The site on this gammaproteobacterial anti-sigma-factor antagonist is a patch of nonpolar, mostly helical surface edged by polar and charged side chains. An 80-residue minibinder had to cover the greasy part while keeping suitable partners near the rim, where both positive and negative charges sit.

Target sequence: MTIKISGRFDFSKHQDFINAYKAYPKGEMGFVVDLAEAEYMDSSAMGMLLQLREHSSKVKDSVVLANGNDAINEILKIANFGKLFLIK

Starting binder: SEEILRMLVRLIETVDDPEIMYFLLEAFYDYPKKNKPDILKEYIKKYLDKLEKFARKVSDYDDEDAKKVKSFLDKLEKLQ

All structures and outcomes here came from computational prediction, and binding was never measured.

In the starting model, the binder's first two helices lay across target M46, L50, I78, A79, F81 and L84, with salt bridges to target R53 and K83. Each variant was made from, and compared with, the best design so far, called the parent. All edits are in the binder.

## Variant 1: T14M/D17S/F23E

Binder T14 had no steady contact, loop residue D17 sat near the like charge of target E54, and F23 in helix 2 lay against target K83 and L84, its backbone hydrogen-bonded to target N80. Predicted affinity rose, and this became the parent.

E23 kept those contacts and added a salt bridge to target K83, S17 removed the charge clash, and M14 grazed target S43 and G47. Better electrostatics at the rim is a plausible cause, though no edit was isolated.

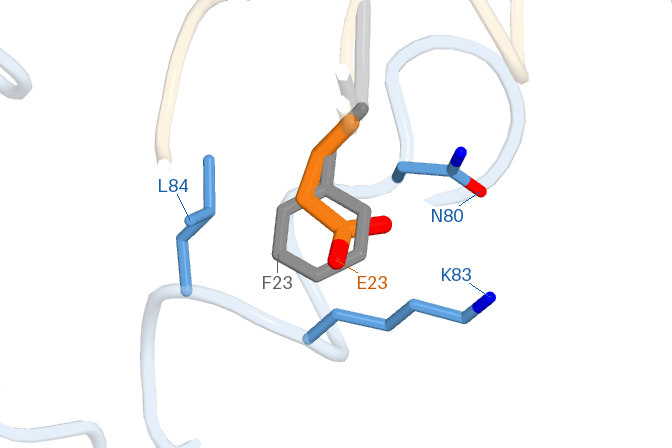
F23E beside target N80, K83 and L84, with the old side chain gray, the new one orange and target residues blue. Throughout, dashed lines are the polar contacts of just the one model drawn; some don't hold up in repeat predictions, and the text doesn't count them.

## Variant 2: V15A/E19D/I20W

Loop residue V15 brushed target L50. In helix 2, E19 paired with target R53, and I20 rested on target L50, E54 and L84. Predicted affinity fell sharply.

A15 lost contact, D19 kept the salt bridge but approached target E54, and W20 touched only target L50 and L84. Renewed repulsion or an oversized indole could be responsible.

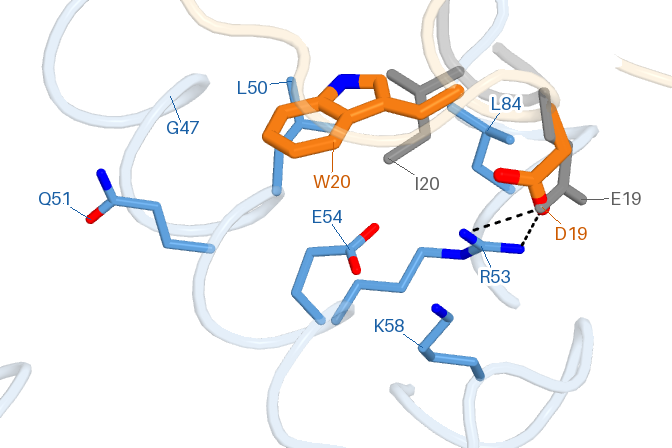
I20W and E19D near target L50, R53, E54 and L84.

## Variant 3: L11F/E26L

L11 in helix 1 sat on target M46, and E26 in helix 2 formed a salt bridge with target K83. The pair was computed to be strongly unfavorable, and the binder could not be placed reliably.

A rigid ring may not fit where leucine did, and L26 also gave up a polar partner for the rim.

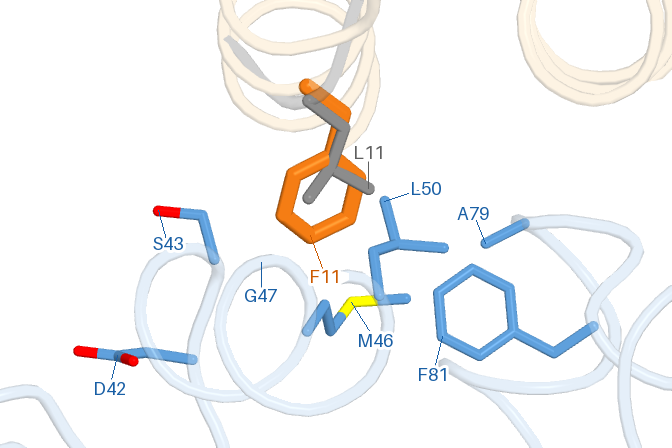
L11F among target S43, M46, L50 and F81.

## Variant 4: E19M/Y31H

Binder E19 paired with target R53, while Y31, further along helix 2, leaned on target I78. Predicted affinity was essentially unchanged, so the parent stayed.

M19 exchanged the salt bridge for packing on target L84, and H31 still met target I78. Nonpolar contact may have compensated for the lost ion pair.

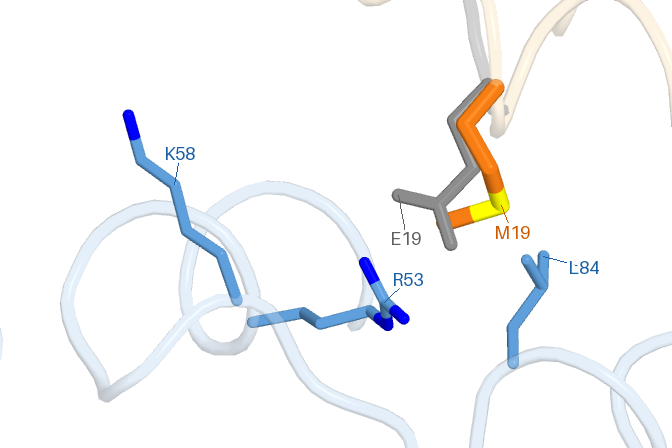
E19M with target R53, K58 and L84.

## Variant 5: L8E/E23M/L24K

L8 in helix 1 covered target A79, E23 engaged target N80, K83 and L84, and L24 lightly touched target L50, A79 and F81. Predicted affinity dropped steeply, with no trustworthy model of the complex.

Two leucines facing nonpolar surface had become charged, and the cost of stripping water from those charges is a likely explanation.

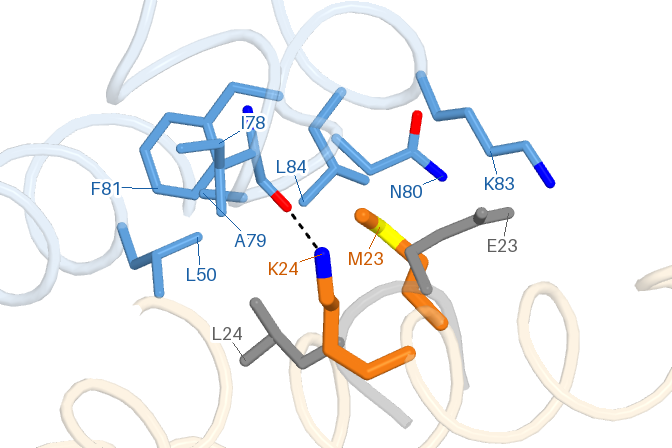
E23M and L24K near target A79, F81, K83 and L84.

## Variant 6: M7Y/E23Q/A27E

M7 in helix 1 lay against target S43, M46 and I75. In helix 2, E23 held its salt bridge to target K83, and A27 sat against target A79 and N80. These edits were computed to be highly unfavorable, leaving the binding mode uncertain.

Tyrosine and glutamate may have crowded closely packed positions, and glutamine could not keep the ion pair.

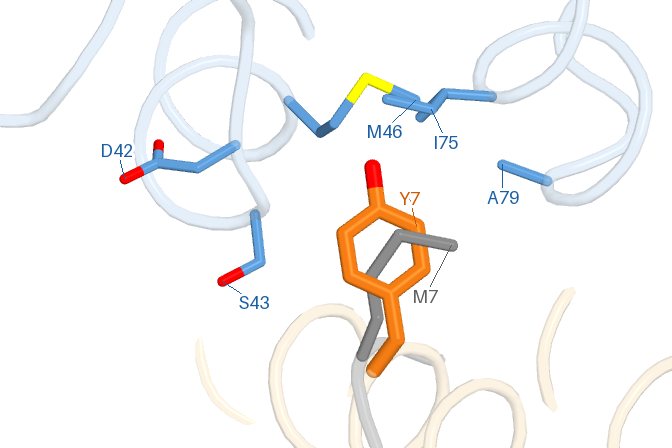
M7Y beside target S43, M46 and I75.

## Variant 7: V15A/E26D

Binder V15 made only glancing contact with target L50, and E26 reached target K83. The combination was computed to be favorable and was carried forward.

A15 had no steady contact, and the shorter D26 hydrogen-bonded to target N80. Both E23's and E26's salt bridges to target K83 were gone, so these were evidently dispensable here. The result also suggests that V15A was not the main problem in variant 2.

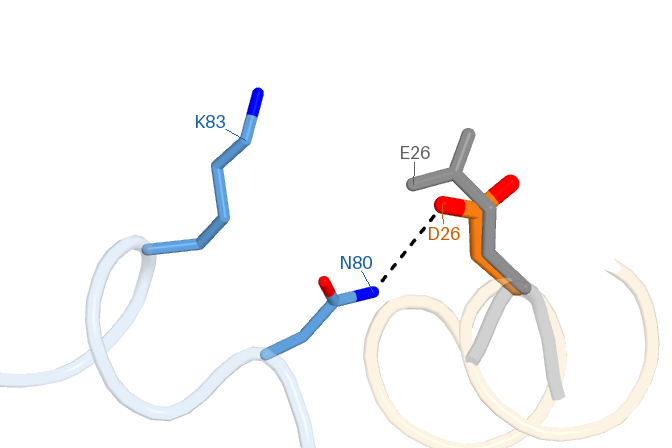
E26D with target N80 and K83.

## Variant 8: D16T/A27G/D38P

Binder A27 nestled against target A79 and N80, whereas D16 in the loop and D38 in helix 3 had no steady contacts. Predicted affinity fell a long way.

G27 only skimmed target I78 and N80, and T16 and P38 gained nothing. Losing the methyl group probably loosened the packing, but glycine and proline could also have destabilized their helices.

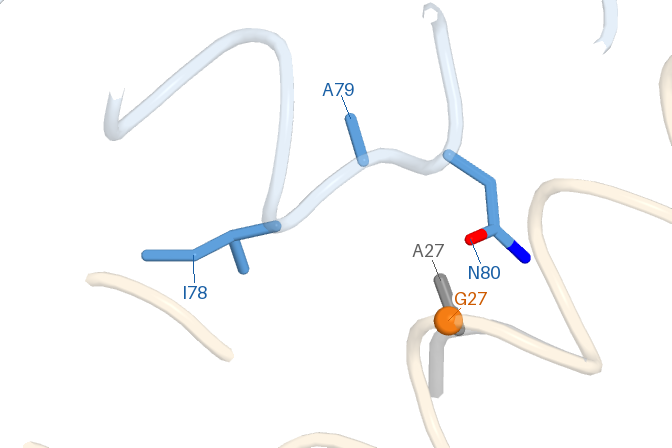
A27G opposite target I78, A79 and N80.

## Variant 9: L11V/I20A/K46N

Binder L11 touched target S43 and M46, I20 touched target L50, E54 and L84, and K46 in helix 3 lay outside the interface. The edits were computed to be about neutral and were not kept.

V11 added target F81, while A20 retained only target L84. Nearby, binder M14 settled onto target S43 and S44, and R10 traded its hydrogen bond to target S43 for packing. Gains and losses may have balanced.

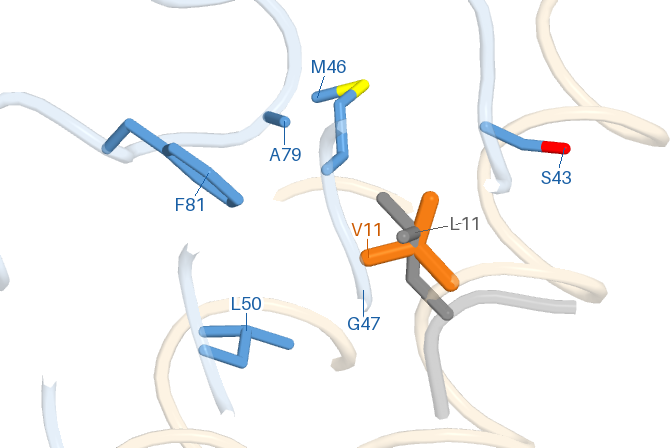
L11V among target S43, M46 and F81.

## Variant 10: D16T/K78G

Neither loop residue D16 nor K78 in binder helix 4 contacted the target steadily. Predicted affinity held about level, and the parent remained.

T16 just brushed target E54, and G78 made no contact. This tolerance points toward A27G or D38P as the trouble in variant 8.

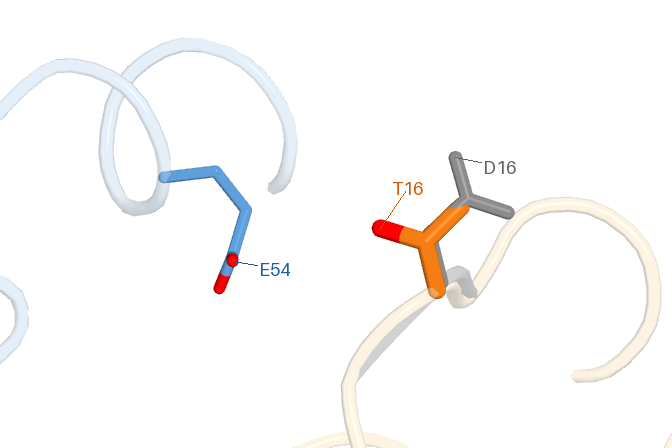
D16T near target E54.

## Variant 11: L5V/L11V/D63P

Binder L11 rested on target S43 and M46, while L5 in helix 1 and D63 in a later loop had no steady partners. Predicted affinity fell drastically, and no dependable complex emerged.

L11V had been tolerated in variant 9, so the accompanying edits probably mattered, perhaps through proline's constraint on the binder's backbone.

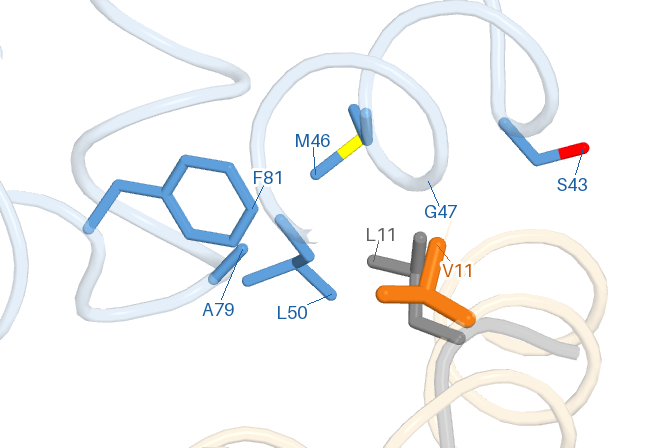
L11V facing target S43, M46 and L50.

## Variant 12: I4M/L11Y/E19K

Binder I4 lay on target I78, L11 on target S43 and M46, and E19 paired with target R53 while touching target L84. The set was computed to be very unfavorable, with the binder's placement unresolved.

An aromatic at position 11 again accompanied a large loss, consistent with limited room. Lysine at 19 would also be expected to repel target R53.

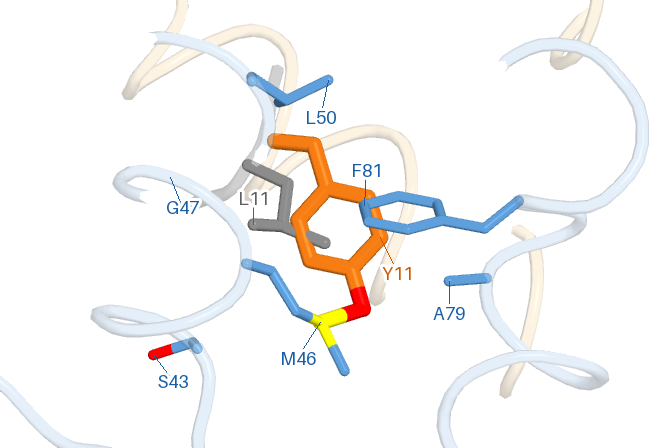
L11Y beside target M46, L50 and F81.

## Variant 13: L5V/D16T/I20A

Binder L5 and D16 lacked steady contacts, and I20 spanned target L50, E54 and L84. Predicted affinity rose, making this the new parent.

A20 kept only target L84, T16 grazed target E54, V5 stayed out of contact, and binder L24 now packed on target A79. A smaller residue at 20 may have let helix 2 settle. However, I20A and D16T had each appeared in neutral variants, so the gain may depend on the combination.

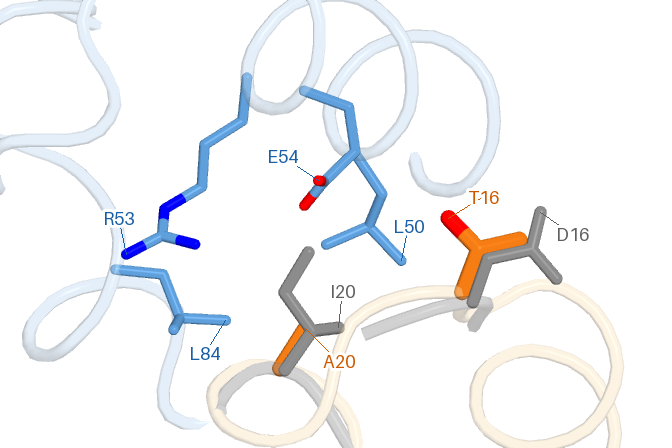
I20A and D16T near target L50, E54 and L84.

## Variant 14: L11V/L51G

Binder L11 sat on target M46, and L51 in helix 3 had no steady target contact. The pair was computed to be markedly unfavorable.

V11 reached target S43, M46 and F81, and binder L8 and M14 gained contacts, although L24 left target A79. The added contacts do not explain the loss. Glycine may have weakened helix 3 and its support of the binding face.

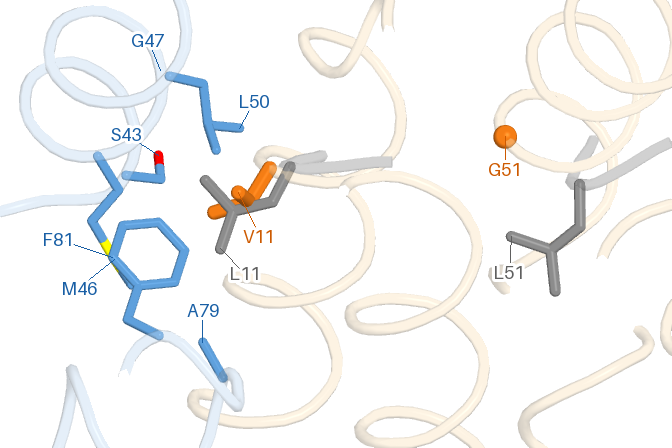
L11V and L51G, with target S43, M46 and F81.

## Variant 15: R10E/L24V/D74K

R10 in helix 1 hydrogen-bonded to target S43, L24 packed on target A79, and D74 in binder helix 4 was outside the interface. Predicted affinity fell.

E10 preserved the hydrogen bond and K74 made no contact, but V24 scarcely reached target A79. Lost packing is the most visible candidate.

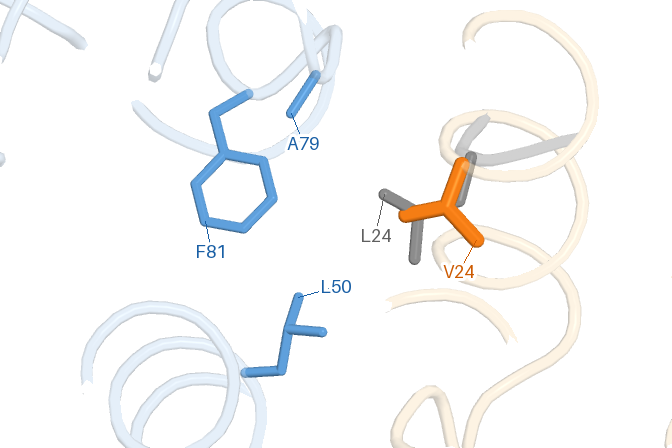
L24V opposite target L50, A79 and F81.

## Variant 16: E19S/E23D/L24F

Along helix 2, E19 engaged target R53 and L84, E23 met target N80, K83 and L84, and L24 covered target A79. Predicted affinity declined steeply.

S19 lost contact, D23 exchanged packing for a salt bridge to target K83, and F24 shifted to target L50, F81 and L84. Binder S17 and D26 lost their hydrogen bonds, and A20 left target L84. The ring may have displaced the helix, or the shortened side chains may have left it unanchored.

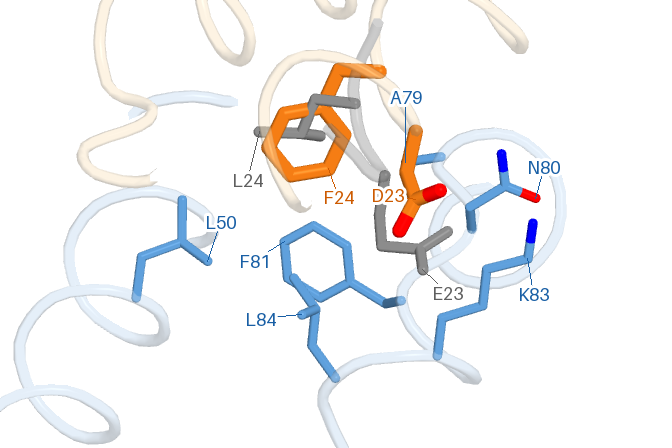
L24F and E23D near target L50, F81, K83 and L84.

## Variant 17: L24V/L73V

Binder L24 lay against target A79, while L73 in helix 4 had no steady contact. These edits were computed to be unfavorable.

V24 only skimmed target A79 and F81, and V73 remained off the interface. A second decline with L24V, alongside a different edit, suggests that leucine's reach matters.

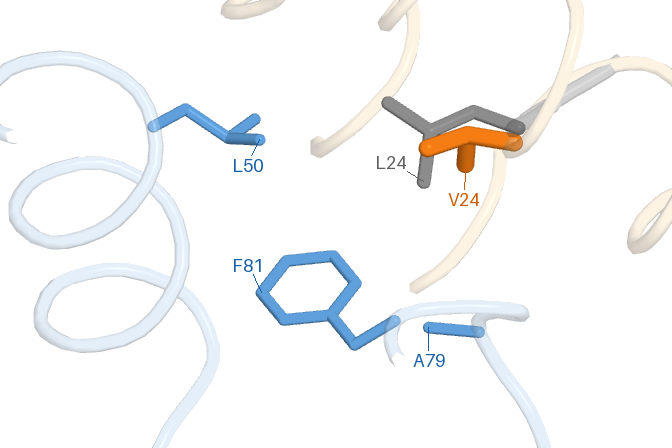
L24V beside target A79 and F81.

## Variant 18: I4E/L8V/A27Y

Binder I4 brushed target I78, L8 covered target A79, and A27 fitted against target A79 and N80. Predicted affinity fell heavily, and the model found no convincing arrangement.

Tyrosine probably overfilled the space at 27, although a shorter residue at 8 and a charge near target I78 could also have contributed.

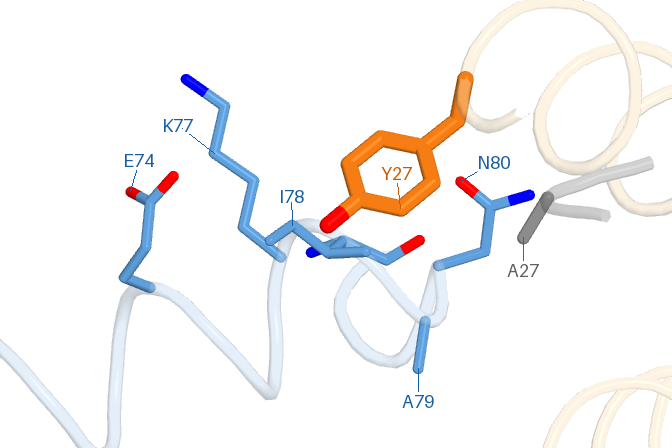
A27Y laid onto the parent's pose, near target I78, A79 and N80.

## Variant 19: R10E/D49K/L51G

Binder R10 hydrogen-bonded to target S43, and neither D49 nor L51 in helix 3 touched the target steadily. The edits were computed to be strongly unfavorable.

E10 kept the bond, and K49 and G51 made no contacts. As in variant 14, binder L24 came off target A79, suggesting that L51G disturbed the interface indirectly through the fold.

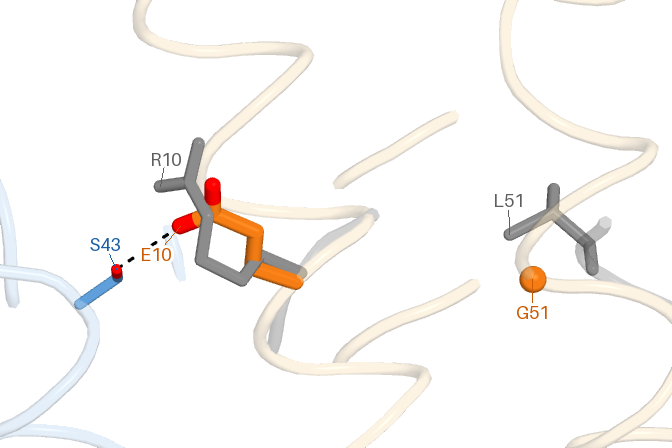
R10E and L51G, with target S43.

## What the target wants

The best design was variant 13, carrying L5V/T14M/V15A/D16T/D17S/I20A/F23E/E26D. Its predicted affinity was far above that of the start, and its interface was modelled with confidence.

Final binder: SEEIVRMLVRLIEMATSPEAMYELLDAFYDYPKKNKPDILKEYIKKYLDKLEKFARKVSDYDDEDAKKVKSFLDKLEKLQ

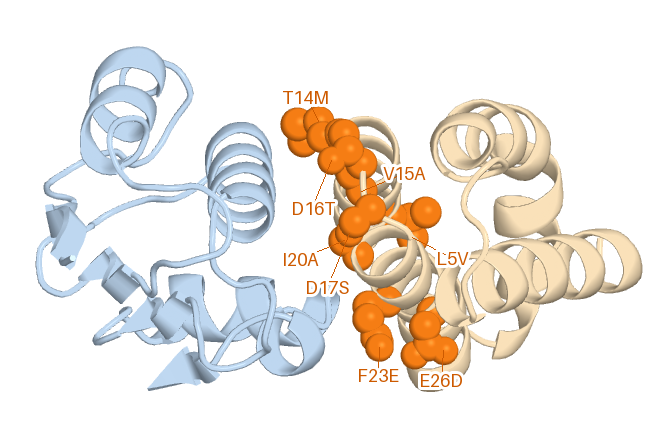
The final complex, with the target pale blue, the binder pale orange and side chains changed from the start as orange spheres.

The predictions favor a nonpolar center built from modestly sized side chains: binder M7 on target I75, L11 on target M46, M14 on target G47, and L8 and L24 on target A79. Alanine suited position 20, against target L84, and position 27, against target A79 and N80. A ring at 31 covered target I78, with histidine apparently tolerated in place of tyrosine.

At the rim, they favor neutral S17 beside target E54, a hydrogen-bonding R10 at target S43, and D26 at target N80. Long side chains suited 19, where glutamate paired with target R53 and methionine seemed acceptable, and 23, where glutamate lay along target K83 and L84.

They argue against aromatics at 7, 11, 20, 24 and 27, charges in the nonpolar center, acids close to target E54, a shortened L24, and glycine at 27 or 51. Because edits always came in groups, each of these preferences remains an inference.